Antibody substitutions at a hydrophobic and acidic site on a hydrogenase chaperone

How can an antibody hold a surface where hydrophobic side chains sit right beside acidic ones? It has to cover the first kind without stripping water from the second and leaving their charges unpaired. That was the problem posed by this site on a bacterial hydrogenase formation chaperone of the HypC/HybG/HupF family.

The target sequence was: MCLAIPSKIVALKEGIATIDVHGVRRDVSILLLPEDVSVGDYVLVHAGFAIQKIDKEAGDDAMRLINEIIEMDELKE

The starting antibody Fv was: VH: QVQLQQPGAELVKPGASVKVSCKASGYTFTLPVFYWVKQRPGQGLEWIGRIATIFGLTNYNQKFKGKATLTVDKSSSTAYMQLSSLTSEDSAVYYCAIPTLEIPRVMQYWGQGTSVTVSS VL: DIVMTQSQKFMSTSVGDRVSVTCKASQNIGTSLAWYQQKPGQSPKALIYSASNRYSGVPDRFTGSGSGTDFTLTISNVQSEDLAEYFCQQSSSMVSTFGAGTKLELK

Predicted complex (target, then binder):
């Protein structure tokens, strides 16, 4: 089972979004999205497609939580 | 030749439910996004919702949440819209439609429409 | 919801004339606008996508223009088969919305 993680759009070109997840960038198709998106928006990604736009506040909160978890693991070292 | 086949008419009683089918055939892609649109006589078009056959993802116009339920059967390339708790305000022509993958969210292919009549 | 306003419900024209159907969005939608033609007893037919691009098979007398909030469908050299109702649609937001339509009549 793959849990979709909010991904931030850092570039857009011709139906393709470049997303950034923890410094790793990859391209996904935005052609199945139900609405327009812009650079800086968060999207849920599954199987190479952006499938849903996420509210900016919700996306920022999700990234903050993920970063806190990463920081907790680093402190256990 | 992309074709969307819908039943022509449904006569139903107030308070009942109806399930309108939309069978897609003749297209070059396997995972269409089905859109549903309401048109009352002499009025414009209202967007009801959509269902993406890939993943079964739905998005609804809030006005139709609780009224319309969208499903899809991938094996038969058939989408369904169920309308519940029918009233006279639900009497309308209902279209299913599909965009091409290249031009999303603009409905190039349309069914012929299903005329739903709610009468006592 | 984004409200799409077509201020003219009816427009009278003659064969050979040039007519413009307008559509205004309640907020900026970029160029995410389509135009449809609908004749009595028929399903809508897509004419224009992305504000200005014609679908294949649509006569070049149909021209779309505009961006942001103000959009126009222009029909030059009107033909009798162009007498129909015309709707705009925004596809920028998740809940897509249509204008109320403009019916083109002969007079």
């Amino acid at each position: 089972m793959c849990l979709a993680i909010p991904s931030k759009i850092v570039a857009l070109k011709e139906g393709i979004a470049t997303i950034d997840v923890h410094g790793v960038r990859r391209d996904v198709s935005i052609l199945l999205l139900p609405e327009d998106v812009s650079v800086g928006d968060y999207v849920l990604v599954h199987a190479g497609f952006a499938i849903q736009k996420i509210d900016k506040e919700a996306g920022d909160d999700a990234m903050r939580l993920i970063n806190e978890i990463i920081e907790m693991d680093e402190l256990k070292e | 030749q992309v074709q969307l086949q819908q039943p022509g008419a449904e006569l139903v009683k107030p308070g009942a439910s109806v399930k309108v089918s939309c069978k897609a055939s003749g297209y070059t892609f396997t995972l269409p996004v089905f859109y549903w649109v309401k048109q009352r006589p002499g009025q414009g078009l209202e967007w009801i919702g959509r269902i993406a056959t890939i993943f079964g993802l739905t998005n609804y116009n809030q006005k139709f949440k609780g009224k319309a339920t969208l499903t899809v059967d991938k094996s038969s390339s058939t989408a369904y819209m169920q309308l519940s708790s029918l009233t006279s305000e639900d009497s309308a022509v209902y279209y299913c439609a599909i965009p091409t993958l290249e031009i999303p969210r603009v409905m190039q292919y349309w069914g012929q429409g299903t005329s739903v009549t709610v009468s006592s | 919801d984004i409200v799409m306003t077509q201020s003219q419900k009816f427009m009278s024209t003659s064969v050979g004339d040039r007519v413009s159907v307008t559509c205004k969005a309640s907020q900026n939608i970029g160029t995410s606008l389509a135009w449809y033609q609908q004749k009595p007893g028929q399903s809508p037919k897509a004419l224009i996508y992305s504000a200005s691009n014609r679908y294949s098979g649509v006569p070049d007398r149909f021209t779309g223009s505009g961006s942001g909030t103000d959009f126009t469908l222009t029909i030059s050299n009107v033909q009798s088969e162009d007498l129909a109702e015309y709707f705009c649609q925004q596809s920028s937001s998740m809940v897509s919305t249509f204008g109320a339509g403009t019916k083109l009549e002969l007079k």

Every structure here was a model of the two proteins together, and every outcome a prediction rather than a measurement. Antibody residues carry H: for the heavy chain or L: for the light chain, and target residues have no prefix. Numbering runs sequentially along each chain.

At the start, CDR-H2 lay against H46, A47, F49 and I51, while CDR-H3 and the light chain met the loop from L31 to D36. Each variant was made from, and compared with, the best design so far, which I call the working design.

The first variant was H:F55T + H:R105V + L:S92D + L:M94F. H:F55 had rested against H46, A47 and I51. H:R105, in CDR-H3, had hydrogen-bonded to the L33 backbone, lain along P34 and E35, and formed a salt bridge with D36. In CDR-L3, L:S92 had hydrogen-bonded to D36 and L:M94 had touched P34. The combination was predicted to destabilize the complex severely, and no reliable pose emerged. Removing a positive charge and adding a negative one near D36 plausibly hurt, though no single substitution could be blamed.

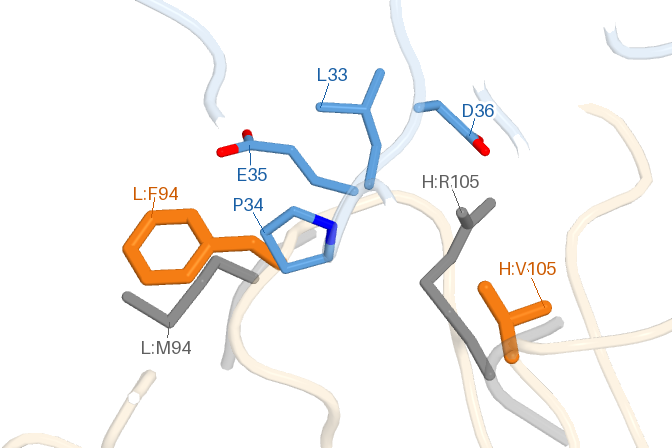
H:R105V and L:M94F laid onto the earlier pose near L33 to D36, with old side chains gray, new ones orange and target residues blue. The close-ups each come from a single predicted structure, whose polar contacts are dashed; a bond that most other predictions lack is treated as absent in the text.

Next, L:S93R replaced a CDR-L3 serine that only grazed P34 and E35. It was computed to be highly unfavorable. The antibody could not be placed with confidence, so no contacts explained why an arginine near acidic residues fared this way.

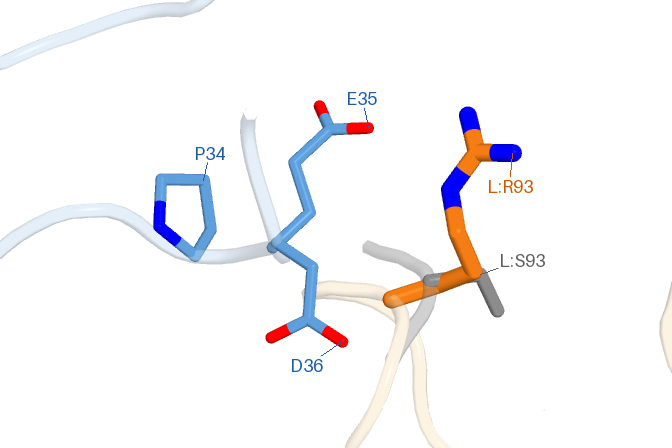
L:S93R laid onto the earlier pose beside P34, E35 and D36.

Then came H:F55I + H:T100P + L:S92R + L:M94E. This changed the phenylalanine on H46, A47 and I51, a CDR-H3 threonine with no steady contact, the serine bonded to D36 and the methionine on P34. The variant outperformed the start in silico and became the working design.

L:R92 kept the backbone hydrogen bond to D36, packed against it and added a salt bridge. L:E94 stayed on P34 and gained a backbone-to-backbone hydrogen bond with it. H:I55 retained only H46, H:P100 brushed L31, and H:P32 in CDR-H1 now settled against L31 and F49. Charge pairing at D36 was an attractive explanation, but the credit belonged to the whole set.

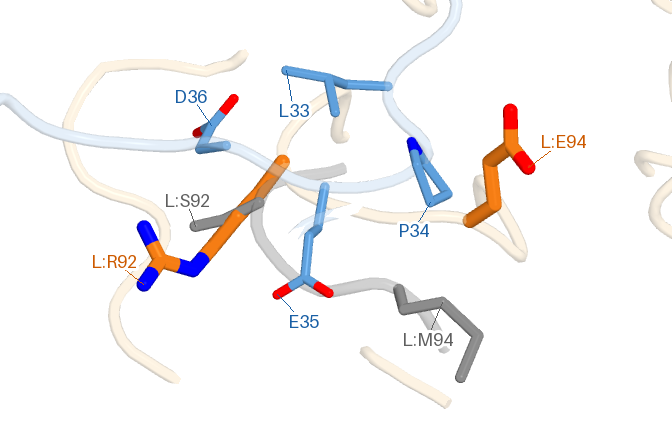
L:S92R and L:M94E with L33, P34, E35 and D36.

H:R105F exchanged the arginine that now bonded to the backbones of both L33 and E35, besides covering P34 and pairing with D36. The prediction was a large destabilization, with no dependable pose. A phenyl ring has neither charge nor hydrogen-bond donors, which probably left the loop's oxygens without a partner.

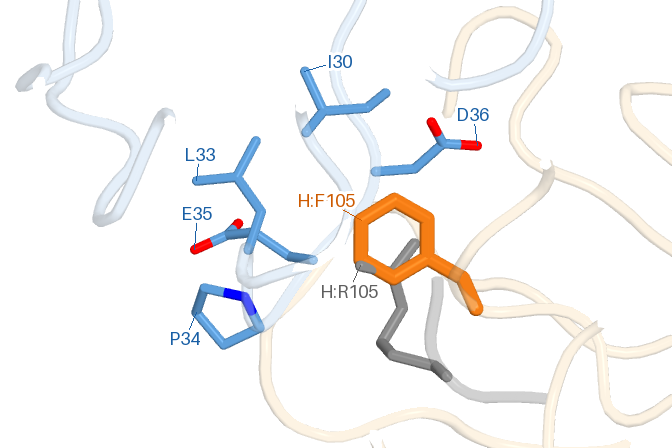
H:R105F with I30 and L33 to D36.

L:E94I replaced the glutamate that lay on P34 and bonded to its backbone. It underperformed badly in silico, and its placement was uncertain. Isoleucine has the same backbone groups, but its branching close to the main chain may have disturbed their alignment.

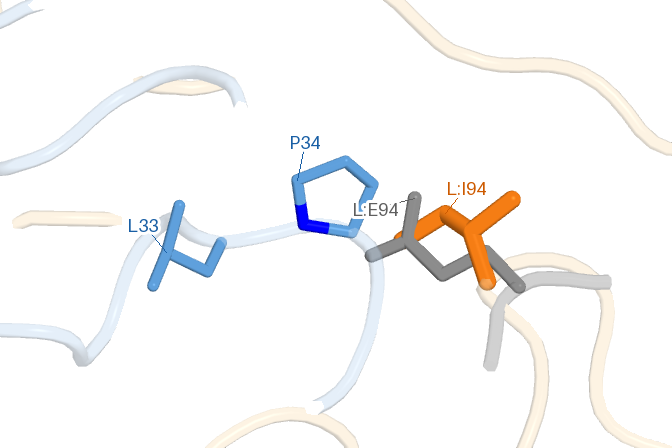
L:E94I beside L33 and P34.

In CDR-H2, H:A52G took the methyl group from an alanine nestled against L32. This was predicted to be very damaging. No trustworthy pose remained, perhaps because glycine both gave up a hydrophobic contact and loosened the loop.

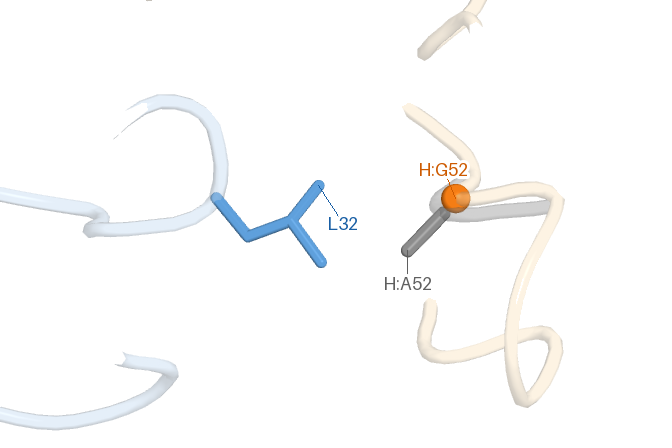
H:A52G laid onto the earlier pose beside L32.

H:Y35W enlarged a CDR-H1 tyrosine that made only glancing contact with L31. The result was computed to be strongly unfavorable, and the model found no convincing arrangement. So faint a contact explained little, although the larger ring might have crowded its antibody neighbors.

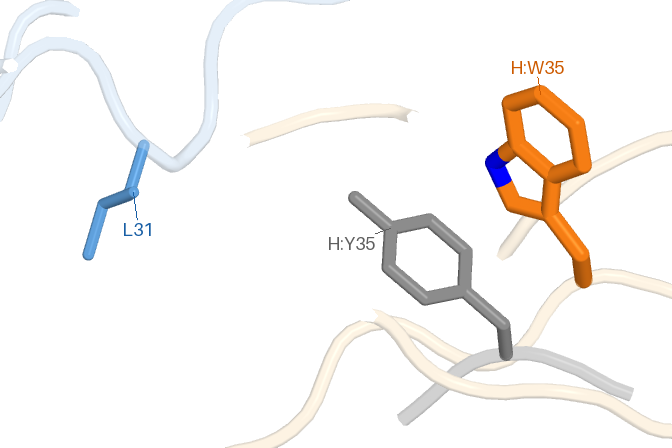
H:Y35W beside target L31.

H:P32I changed the proline resting on L31 and F49. It was predicted to destabilize the complex. The isoleucine made no lasting contact, and the interface shifted. The antibody's own H:L31 reached F49, and H:R50 gained P34 and a bond to the L33 backbone. Meanwhile H:A52 left L32, and H:E102 in CDR-H3 lost both its contact with E14 and its backbone bond to G15. The rigid proline had apparently helped position several loops on the target.

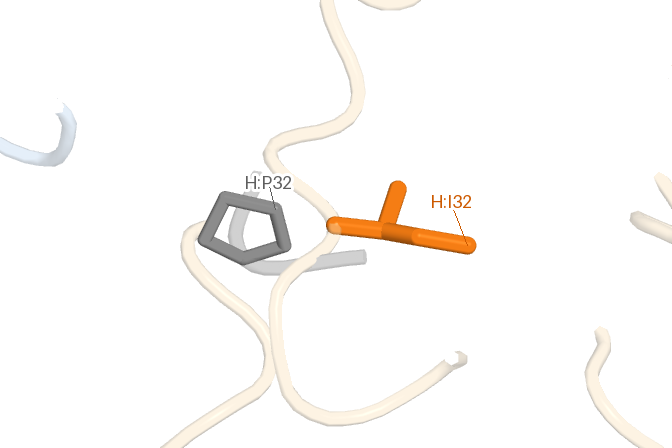
H:P32I, with the old binder laid onto the new pose and no target residue close enough to draw.

H:P100F + H:P104A + L:S93N + L:E94Y altered both CDR3 loops. H:P100 had skimmed L31 and H:P104 had pressed against it, while L:S93 had touched E35 and L:E94 had held P34. Together they were predicted to be severely damaging, and no clear pose resulted. Losing two prolines may have slackened CDR-H3, but their effect could not be separated from that of the light-chain changes.

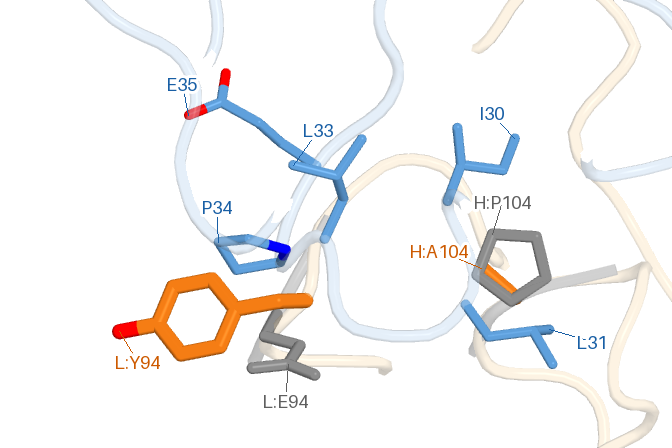
L:E94Y and H:P104A laid onto the earlier pose near I30, L31, P34 and E35.

H:A52M lengthened the alanine against L32. This variant underperformed by a wide margin in silico and could not be reliably positioned. With glycine also disfavored, the likely reading was a snug space that suited a methyl group.

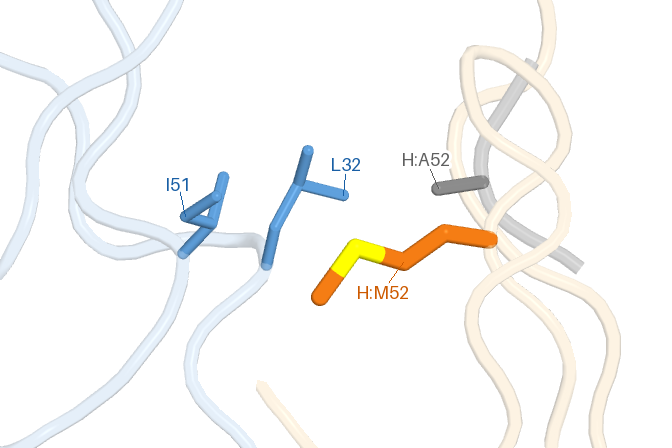
H:A52M with L32 and I51.

Nearby, H:I54F replaced the CDR-H2 isoleucine leaning on F49. It was predicted to be tolerated, with essentially no change, and the working design kept isoleucine. The phenylalanine met A47 instead, seemingly trading one hydrophobic contact for another of similar worth.

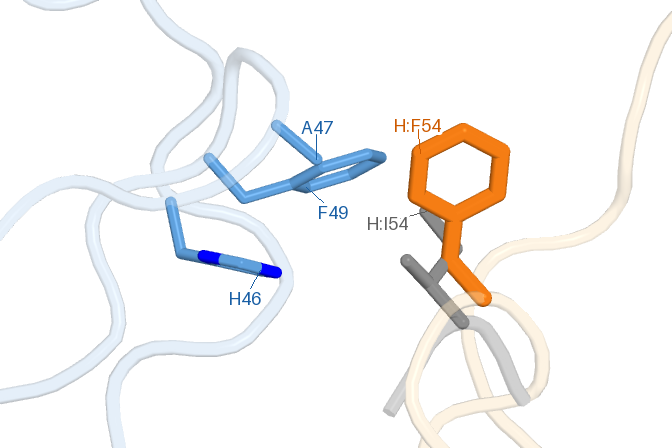
H:I54F with H46, A47 and F49.

H:P32M put a flexible side chain in place of the proline on L31 and F49. It was computed to be unfavorable. Methionine found no steady partner, and the same contacts were gained and lost as with isoleucine. That agreement suggested that proline's shape mattered more than hydrophobicity alone.

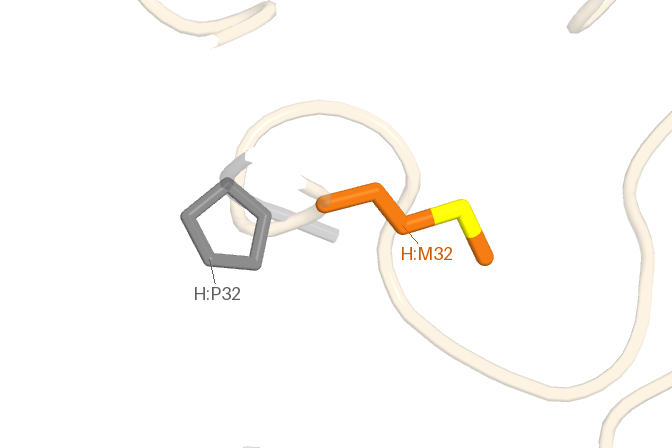
H:P32M, with the old binder laid onto the new pose and no target residue near enough to show.

H:R105W brought tryptophan to the position where arginine engaged L33 through D36. It was predicted to destabilize the complex greatly, leaving no credible pose. Tryptophan can donate a hydrogen bond, but like phenylalanine it presumably could not replace arginine's charge and forked set of donors.

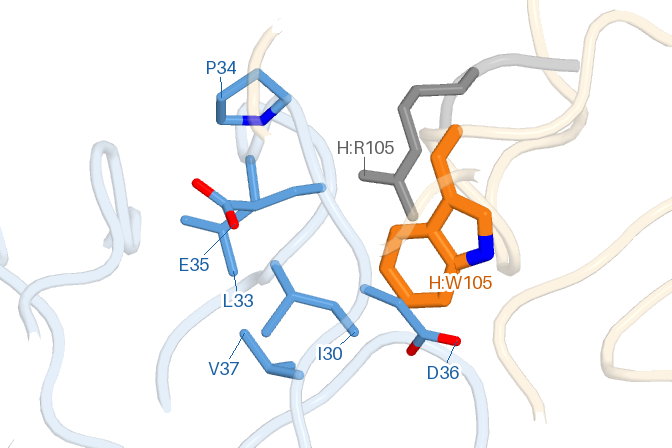
H:R105W with I30 and L33 to V37.

L:S93R was then made in the current background, where the serine lay against E35. It was predicted to be advantageous and entered the working design. The arginine also lay against E35, with no salt bridge seen, so broader attraction to the acidic loop was only a possibility. The same substitution had been highly unfavorable in the starting model. The four substitutions adopted since then may have seated CDR-L3 so that arginine could fit.

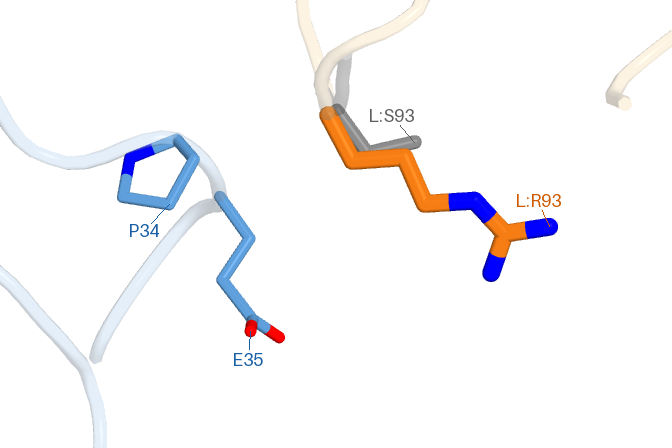
L:S93R with P34 and E35.

L:R93Y swapped that arginine on E35 for tyrosine. The variant underperformed in silico, so arginine stayed. Tyrosine still touched E35, which hinted that in this background positive charge offered something beyond simple contact.

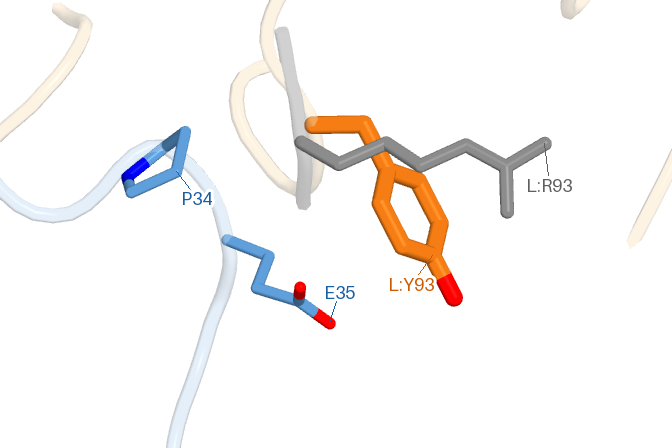
L:R93Y with P34 and E35.

H:R50K changed the CDR-H2 arginine that hydrogen-bonded to the L32 backbone. It was predicted to stabilize the complex and was carried forward. Lysine made the same bond, so the contacts did not explain the gain, though its smaller charged tip may have fitted more easily.

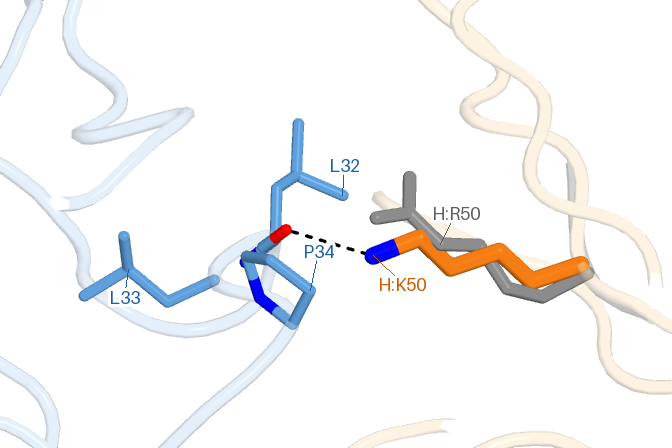
H:R50K with L32, L33 and P34.

The best design overall therefore carried H:R50K + H:F55I + H:T100P + L:S92R + L:S93R + L:M94E. It far outperformed the start in silico, although its modeled interface was only moderately confident.

Its sequence was: VH: QVQLQQPGAELVKPGASVKVSCKASGYTFTLPVFYWVKQRPGQGLEWIGKIATIIGLTNYNQKFKGKATLTVDKSSSTAYMQLSSLTSEDSAVYYCAIPPLEIPRVMQYWGQGTSVTVSS VL: DIVMTQSQKFMSTSVGDRVSVTCKASQNIGTSLAWYQQKPGQSPKALIYSASNRYSGVPDRFTGSGSGTDFTLTISNVQSEDLAEYFCQQSRREVSTFGAGTKLELK

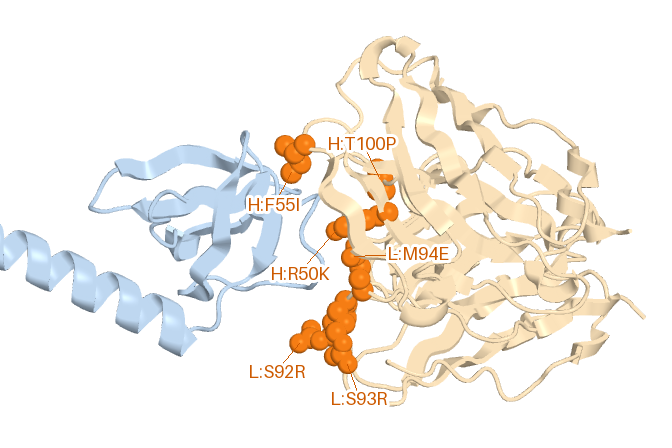
The whole final complex, with the target pale blue, the binder pale orange and side chains that differ from the start as orange spheres.

So what did this target want from a binder? Along the loop from L32 to D36, the predictions favored positive side chains and hydrogen bonds to the target's backbone. H:R105 and L:R92 paired with D36, which also took a hydrogen bond from L:S32 in CDR-L1. Lysine was preferred at H:50, and arginine at L:93, though only in the altered background. Charge was not the whole story, since glutamate at L:94, bonded to P34 through its backbone, did far better than isoleucine.

On the hydrophobic side, the predictions favored compact, close-fitting residues: proline at H:32 against L31 and F49, and alanine at H:52 against L32. H:V33 and H:I55 also covered L32, H:P104 covered I30 and L31, and H:54 accepted either isoleucine or phenylalanine. They argued against aromatic replacements for the arginines at H:105 and L:93, larger hydrophobic residues at H:32, tryptophan at H:35, and either shrinking or lengthening the alanine at H:52.